Our target was the UPF0235 protein DTL42_04185 from Pirellulaceae. The site on it combined a helix near the C-terminus, the tail following that helix, and the neighbouring N-terminal segment, a surface of aliphatic side chains interspersed with glutamates.

The target sequence was: MNVNVQPHPLGCVLEIKAQPGARKTELRGLQAGSLKVCVTEVAEKGKANKAIVNFLRKTWKLRGSQLEILSGETSSQKKLLIRNVSPEALVELLIASGVTES

The binder was a nanobody, which started as: QVQLVETGGGLVQPGGSLRLSCTASGYAISDASSNWVRQAPGKGLEWLSGILRYSGKIYYVDSVKGRFTISRDNAKNTLYLQMNSLQPDDTAVYFCARIGFSGYNYSLLDYWGQGTQVTVSS

Computed backbone of the complex, before any changes:
Amino acid sequence: MNVNVQPHPLGCVLEIKAQPGARKTELRGLQAGSLKVCVTEVAEKGKANKAIVNFLRKTWKLRGSQLEILSGETSSQKKLLIRNVSPEALVELLIASGVTES
Amino acid sequence: QVQLVETGGGLVQPGGSLRLSCTASGYAISDASSNWVRQAPGKGLEWLSGILRYSGKIYYVDSVKGRFTISRDNAKNTLYLQMNSLQPDDTAVYFCARIGFSGYNYSLLDYWGQGTQVTVSS
């Protein structure tokens, strides 16, 4: 399975596929180059978006200002800016957090 | 043709040390990020450590930090894992694997070795 991580002047951009209202908060591998992210919060008033950012920040041990949703605020398909992290460094963080297959 | 071959596994007593080697062929080891991963009996894969191709930056999972050391020797096209203070729960098949890429598309752990068995038992 492949992941699409683009360089950005401030760091890198990762495509994610969000699943709000899930039974538990977790990463569920890759889908068509996007990282699947499940959160228990529902998709309303930015609750799921805040949960996604908080979950990824804690998982990757990043500072709060390092993560920003660039696009797809109201869509399951989102682009996430990760500041001060190179594309290759992000791929290592993905593997370290259990994204190692399919 | 890309190939990775692990060696250096074996039986060791608790507290002992082993050094694993992974010899790459078909590519220069410095052209990809290199990783060590293990699989304990009846368990899923556990990523242990990685070294980035460009910066040489090194990452470890917390459970091995301070005990395991990843290194690579580009002249020998070989990746190493020095394992100290081994305990029974380190028993696993150890694999080296690389991250492939084409442009901005990364193939997570696209080539693997066959693995080398490490058994820690008294």
């Amino acid at each position: 399975m492949n992941v699409n991580v683009q360089p950005h002047p401030l760091g890198c951009v990762l495509e994610i596929k969000a699943q709000p209202g899930a039974r538990k908060t977790e990463l569920r591998g890759l889908q068509a180059g996007s990282l699947k992210v499940c959160v228990t919060e529902v998709a309303e008033k930015g609750k799921a978006n805040k949960a996604i950012v908080n979950f990824l920040r804690k998982t990757w041990k990043l500072r709060g200002s390092q993560l920003e949703i660039l696009s797809g605020e109201t869509s399951s398909q989102k682009k996430l800016l990760i500041r001060n992290v190179s594309p290759e460094a992000l791929v290592e963080l993905l593997i370290a957090s259990g994204v190692t297959e399919s | 043709q890309v190939q990775l071959v692990e060696t250096g596994g074996g039986l060791v007593q608790p507290g002992g040390s082993l050094r694993l080697s992974c010899t790459a062929s078909g590519y220069a080891i410095s052209d990809a990020s290199s990783n060590w991963v293990r699989q304990a009996p009846g368990k899923g894969l556990e990523w242990l450590s990685g070294i980035l191709r460009y910066s040489g930056k090194i990452y470890y999972v917390d459970s091995v930090k301070g005990r395991f050391t990843i290194s690579r020797d580009n002249a020998k096209n070989t990746l190493y894992l020095q394992m100290n203070s081994l305990q029974p729960d380190d028993t696993a098949v150890y694999f080296c694997a690389r991250i492939g890429f084409s442009g901005y598309n990364y193939s997570l752990l696209d080539y693997w070795g066959q693995g080398t068995q490490v058994t820690v038992s008294s």

Residues are numbered sequentially along each chain, without an antibody numbering scheme. All structures and binding changes came from a computational model, and none was measured. Each variant was built on, and compared with, the best design so far, which I'll call the reference.

At the outset, the binder's CDR2 lay against Glu88, Ala89 and Glu92 of the target helix, while framework Trp47 covered target Ile95 and Ala96. CDR3 made backbone hydrogen bonds to the target's Met1, Val3 and Val5, and its side chains reached the helix and tail.

Let's begin in CDR3 with Asn105Asp, which was predicted to bind much more weakly. The asparagine had only grazed target Val3 and Asn4, yet with aspartate the model could not place the binder reliably. A new negative charge may have been unwelcome near an acidic surface, but such light contacts did not explain so large a loss.

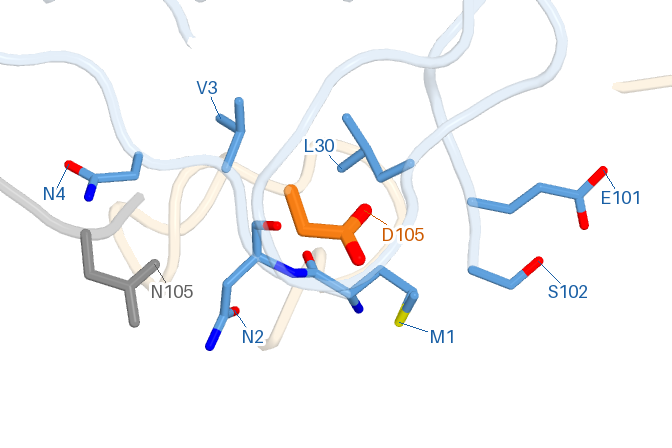
Asn105Asp near target Asn2, Val3 and Asn4, with the old side chain in gray, the new one in orange and target residues in blue. The close-ups each come from a single predicted structure, whose polar contacts are dashed; the description keeps to bonds found in a majority of the models.

With Leu52Phe, in CDR2, the modelled interaction got stronger. Leucine had rested on target Glu88, Ala89 and Glu92, whereas the ring lay further along the helix, on Glu92 and Ala96. The binder's Ser33 and the backbones of its Arg53 and Tyr54 all gained hydrogen bonds to Glu92. These may have outweighed two losses, the salt bridge from binder Asp62 to target Lys61 and the contact of binder Ile99 with target Val91. This variant became the reference.

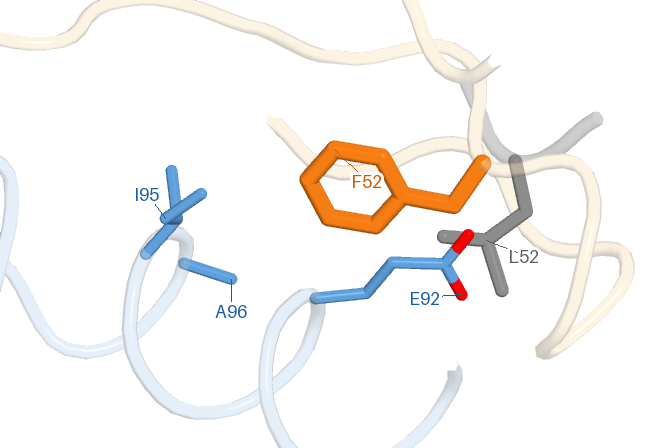
Leu52Phe beside target Glu92, Ile95 and Ala96.

Back in CDR3, Leu108Val decreased predicted affinity sharply. The leucine had nestled among target Val3, Leu30, Ile95, Val99, Thr100 and Glu101, a largely hydrophobic patch where the two ends of the chain met. Valine gave no dependable binding arrangement. Being one carbon shorter and branched close to the backbone, it probably could not reach as far into that patch.

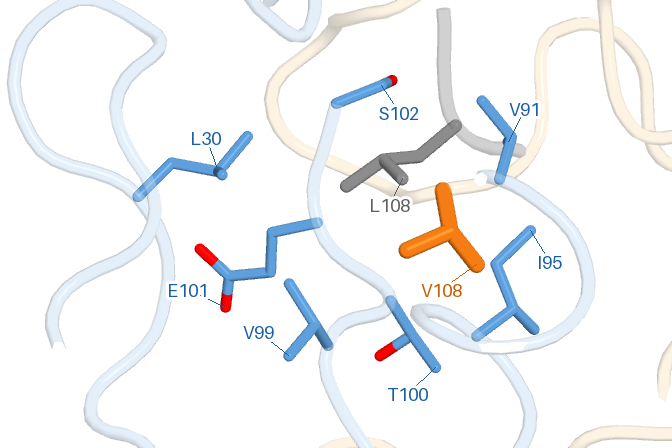
Leu108Val with target Leu30, Ile95, Val99 and Thr100.

Leu108Gly was also predicted to bind far more weakly. Glycine removed the whole side chain that had joined the target's N-terminal segment to its helix and tail, and the binder's position became uncertain. Lost hydrophobic burial was the likely cause, perhaps compounded by a looser loop.

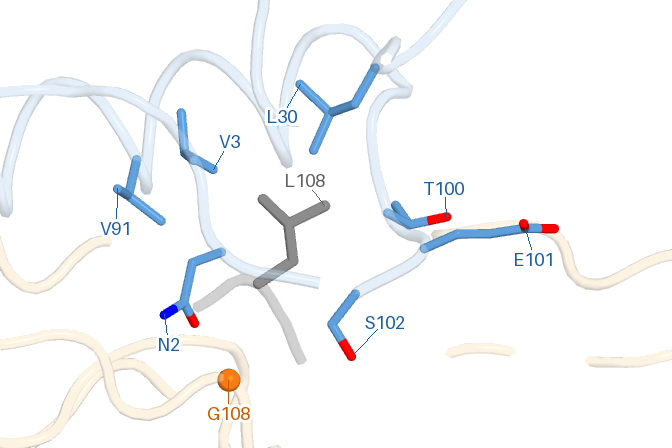
Leu108Gly with target Val3, Leu30, Val91 and Thr100.

One residue along, Leu109Gln made the modelled interaction much weaker. Leucine had leaned on target Ile95 and Thr100, while glutamine found no lasting partner, and the binder shifted. Its Trp47 left target Ala96, its Ile99 left Glu92, and its Tyr106 lost the backbone hydrogen bond to Val3. A polar amide was apparently a poor substitute for a nonpolar contact that helped hold the wider interface in place.

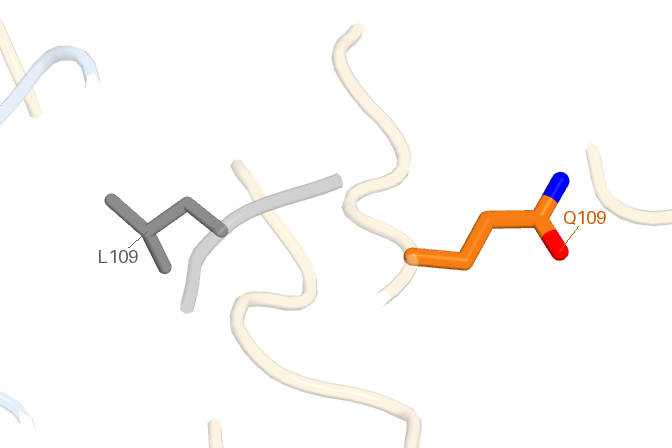
Leu109Gln, with no target residue near enough to be drawn.

For Leu108Phe, predicted affinity fell steeply. Leucine's contacts around target Val3, Leu30 and Val99 gave way to a complex the model could not settle. Since phenylalanine is amply hydrophobic, this suggested that the patch was selective for shape, suiting a broad, rigid ring no more than it suited the smaller residues.

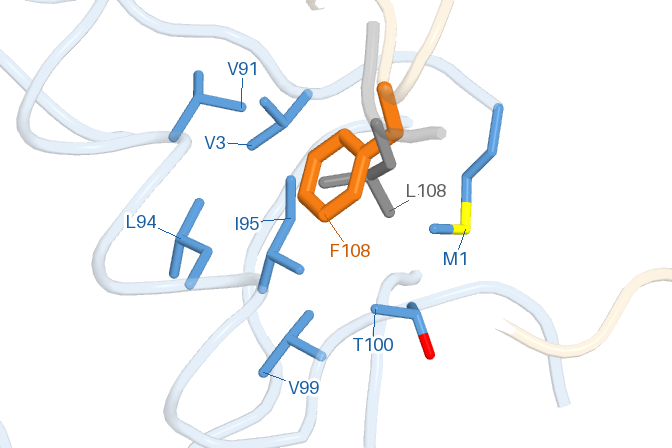
Leu108Phe among target Val3, Val91, Ile95 and Val99.

Tyr106Trp, also in CDR3, was predicted to bind much more weakly. Tyrosine had done two jobs, pairing its backbone with target Val3 and laying its side chain against Val5, Pro87 and Glu88. No trustworthy placement emerged with tryptophan. Its larger ring system may not have fitted between strand and helix while the backbone stayed paired.

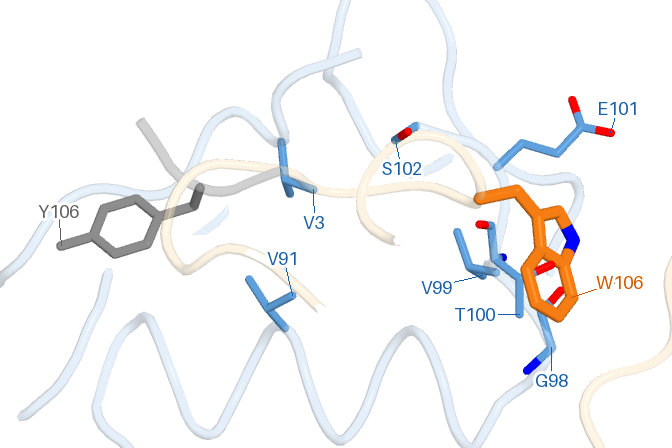
Tyr106Trp with target Val3, Val91 and Val99.

In CDR2, Tyr54His made the modelled interaction weaker. Histidine kept tyrosine's contacts with target Glu88, Ala89 and Glu92, including the backbone hydrogen bond to Glu92. The one contact lost was remote, between binder Leu108 and target Val3. The smaller, more polar ring may have covered the helix less well, although the local contacts did not show it.

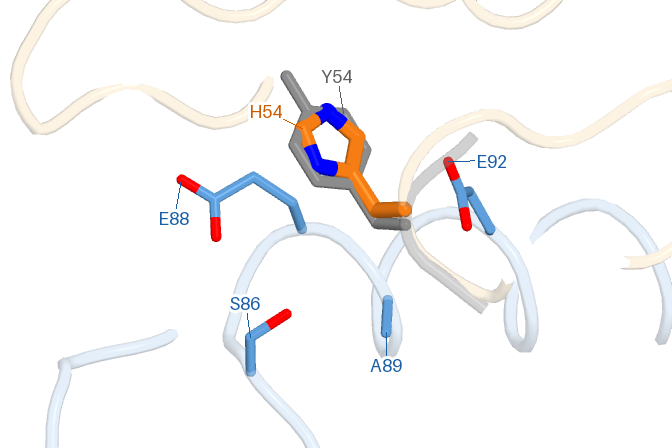
Tyr54His against target Glu88, Ala89 and Glu92.

Phe52Val left predicted affinity about the same. Valine sat on target Glu88, Ala89 and Glu92, giving up the ring's contact with Ala96. Binder Arg53 regained a salt bridge to Glu88, and binder Tyr59 met Glu92. In exchange, the binder's Ser33 and Arg53 lost their hydrogen bonds to Glu92, and its Tyr54 left Glu88. The two arrangements seemed comparable, so an aromatic ring was not essential, though the contacts did not explain why valine matched phenylalanine when leucine had not. The reference kept Phe52.

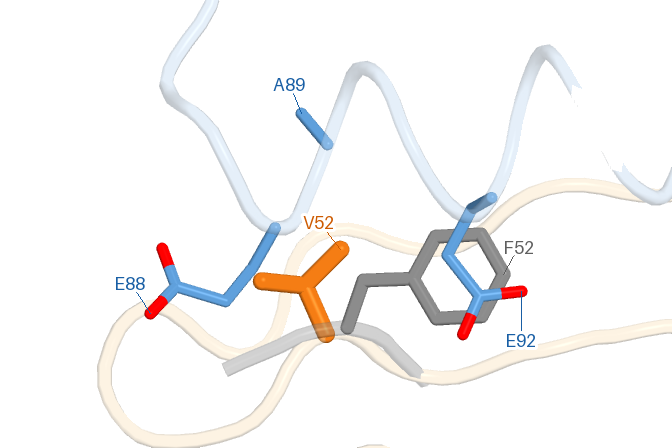
Phe52Val beside target Glu88, Ala89 and Glu92.

Near the base of the binder's CDR3, Ile99Pro caused a steep decrease in predicted affinity. Isoleucine had rested against target Glu92 and Ile95, and with proline the model could not locate the binder with any certainty. Proline restricts the backbone and lacks an amide hydrogen, so it may have distorted the start of the loop as well as reducing its reach toward the helix.

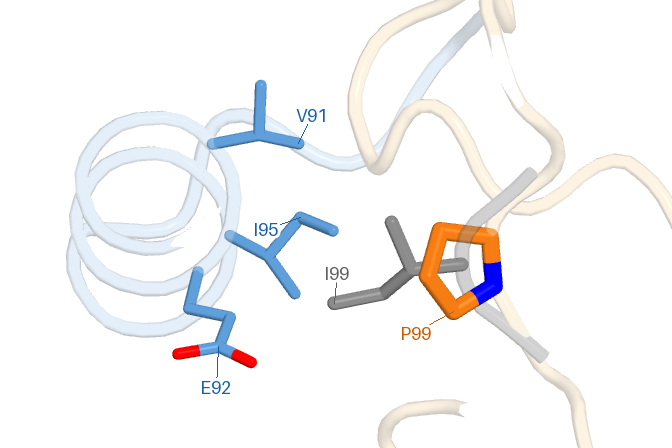
Ile99Pro near target Val91, Glu92 and Ile95.

The double mutation Tyr59Ser/Ser107Asn was predicted to bind more tightly. In CDR2, Tyr59 had pressed on target Ala96, which serine only brushed. In CDR3, Ser107 had hydrogen-bonded to target Asn2, whereas asparagine made glancing contact with Met1, Asn2 and Val91. Direct contact thus thinned at both positions, leaving the gain unexplained, and neither mutation could be credited alone. Both were carried into the new reference.

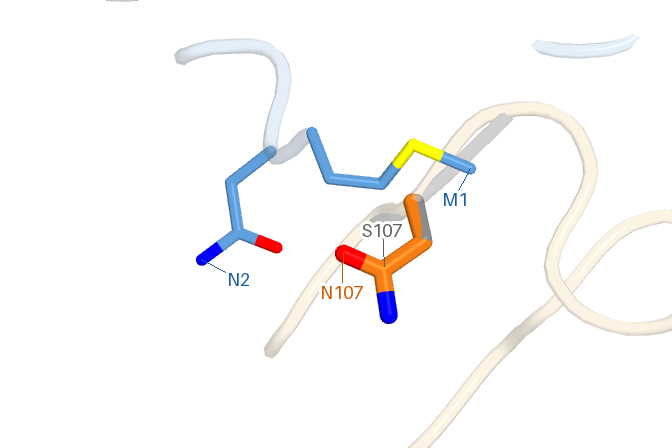
Ser107Asn next to target Met1 and Asn2.

With Ile99Leu, the modelled interaction was essentially unchanged. Leucine retained isoleucine's contacts with target Glu92 and Ile95 and added Val91, while binder Leu108 lost touch with Ile95. This looked like an even trade of hydrophobic contacts within CDR3, and the reference stayed as it was.

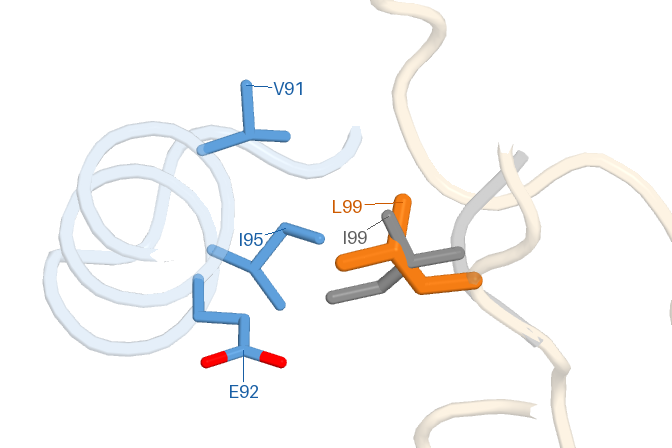
Ile99Leu beside target Val91, Glu92 and Ile95.

With Tyr104Gly, predicted affinity increased. This CDR3 tyrosine had touched the target in the starting design, but it had no persistent contact in the reference, and glycine had none either. Elsewhere, binder Leu108 gained target Glu101, and binder Tyr106 lost Val91. Replacing an unengaged ring with a flexible residue may have let the loop settle more comfortably. Gly104 joined the reference.

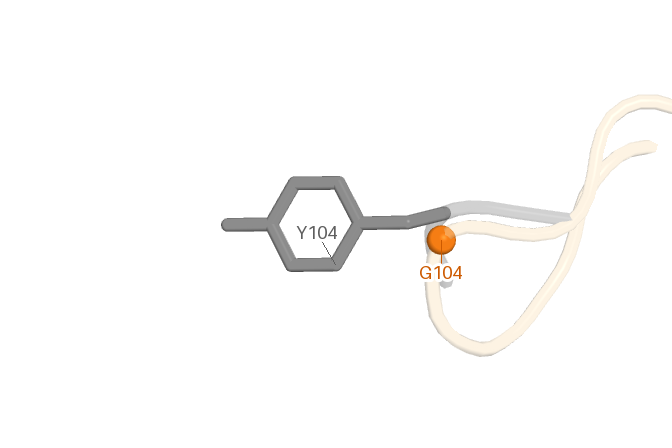
Tyr104Gly, with no target residue within drawing range.

Tyr54Gly/Tyr106Ser weakened the modelled interaction greatly. Binder Tyr54 had covered target Glu88, Ala89 and Glu92, and Tyr106 had covered Val5, Pro87 and Glu88. Without the two rings, the model found no convincing way to dock the binder. Stripping so much packing from the start of the helix probably did the damage, but the share of each mutation could not be separated.

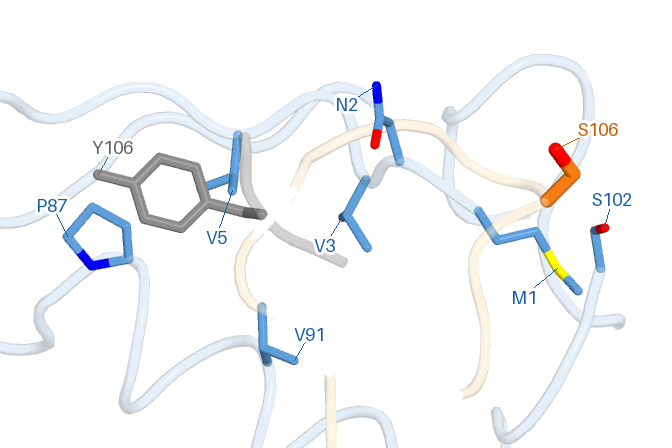
Tyr106Ser with target Val3, Val5, Pro87 and Val91.

Ile99Leu came up again, now alongside Gly104, and this time it was predicted to bind more tightly. As before, leucine added target Val91 to its contacts with Glu92 and Ile95, and binder Leu108 let go of Ile95. In addition, the binder's framework Leu45 now met target Glu101, which may have tipped the balance. The value of this mutation seemed to depend on the rest of the loop, and Leu99 entered the reference.

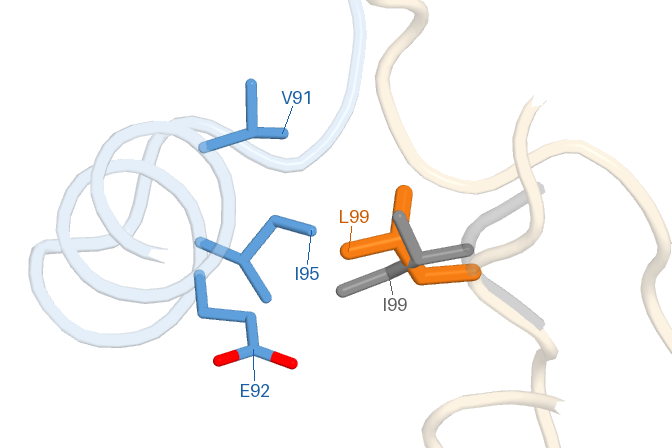
Ile99Leu facing target Val91, Glu92 and Ile95.

Tyr54Arg brought a large decrease in predicted affinity. Tyrosine had lain across target Glu88 and Glu92, with its backbone bonded to the latter. You might expect a positive charge to suit two glutamates, but arginine left the complex poorly defined. Together with the histidine result, this suggested that the position depended on a broad ring lying against the helix more than on charge pairing.

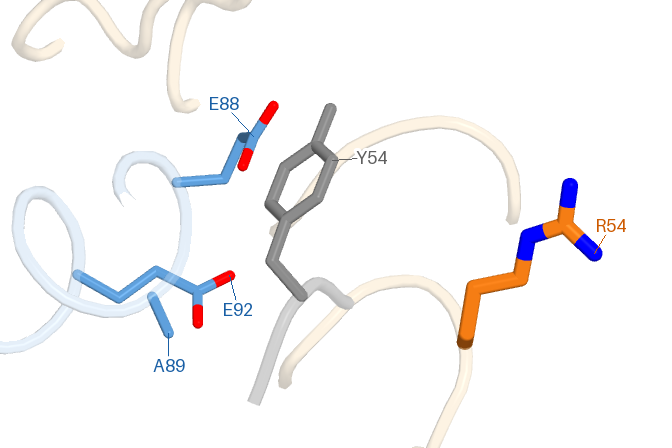
Tyr54Arg near target Glu88, Ala89 and Glu92.

With Leu108Thr, the modelled interaction became far weaker. Threonine formed a backbone hydrogen bond with target Met1 and another hydrogen bond to the backbone of Thr100, but it gave up leucine's packing against Val3, Leu30, Val99, Thr100 and Glu101. The polar bonds apparently could not repay the cost of leaving that patch unfilled.

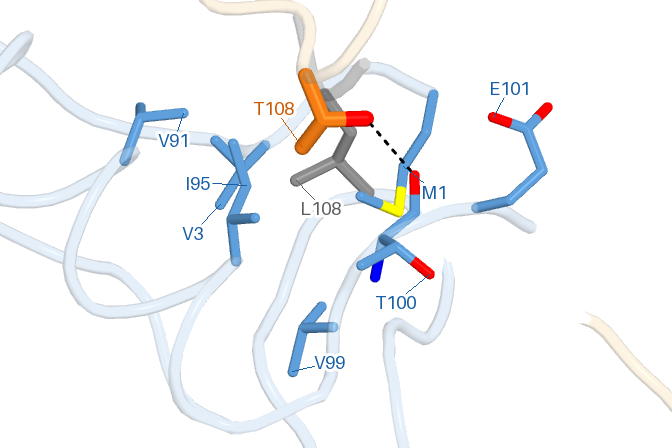
Leu108Thr among target Met1, Val3, Val99 and Thr100.

Asn107Tyr was predicted to bind more weakly. Where asparagine had only skimmed target Met1, Asn2 and Val91, tyrosine lay firmly against Met1 and Asn2. The added contact did not account for the decline, although a bulky ring may have been awkward between the binder's closely engaged Tyr106 and Leu108. Asn107 stayed.

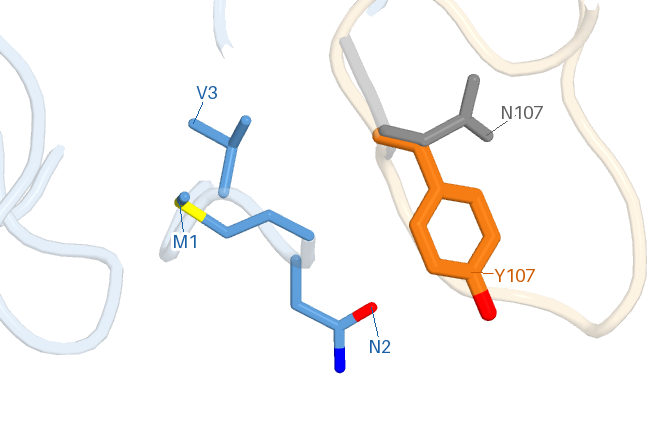
Asn107Tyr beside target Met1, Asn2 and Val3.

The best design overall carried Leu52Phe/Tyr59Ser/Ile99Leu/Tyr104Gly/Ser107Asn. It was predicted to bind much more tightly than the start, and its interface was modelled with confidence.

Its sequence was: QVQLVETGGGLVQPGGSLRLSCTASGYAISDASSNWVRQAPGKGLEWLSGIFRYSGKISYVDSVKGRFTISRDNAKNTLYLQMNSLQPDDTAVYFCARLGFSGGNYNLLDYWGQGTQVTVSS

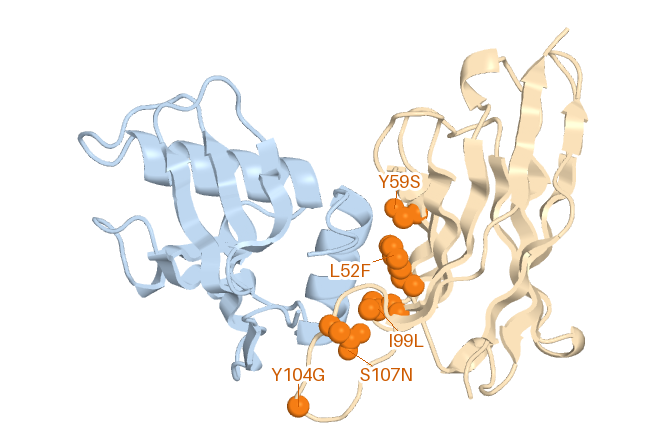
The whole final complex, with the target in pale blue, the binder in pale orange and the side chains that differ from the start as orange spheres.

So what did this target want from a binder? The predictions favored an aliphatic core in CDR3, with Leu108 among target Val3, Leu30 and Val99, Leu109 on target Ile95 and Thr100, and, once Gly104 was present, Leu99 on target Val91 and Ile95. Around that core they favored tyrosines at binder positions 54 and 106, covering the start of the helix while their backbones bonded to target Glu92 and Val3. Phenylalanine and valine served about equally at binder position 52. At the lightly engaged binder positions, the preference was for glycine at 104, asparagine at 105, and serine at 59 together with asparagine at 107.

The predictions argued against making Leu108 smaller, aromatic or polar, putting a polar amide at 109, enlarging the ring at 106, or placing proline at 99, aspartate at 105 or tyrosine at 107. They also argued against trading Tyr54 for histidine or arginine. For all its glutamates, this site was best served in the model by well-fitted nonpolar and aromatic side chains, supported by backbone hydrogen bonds.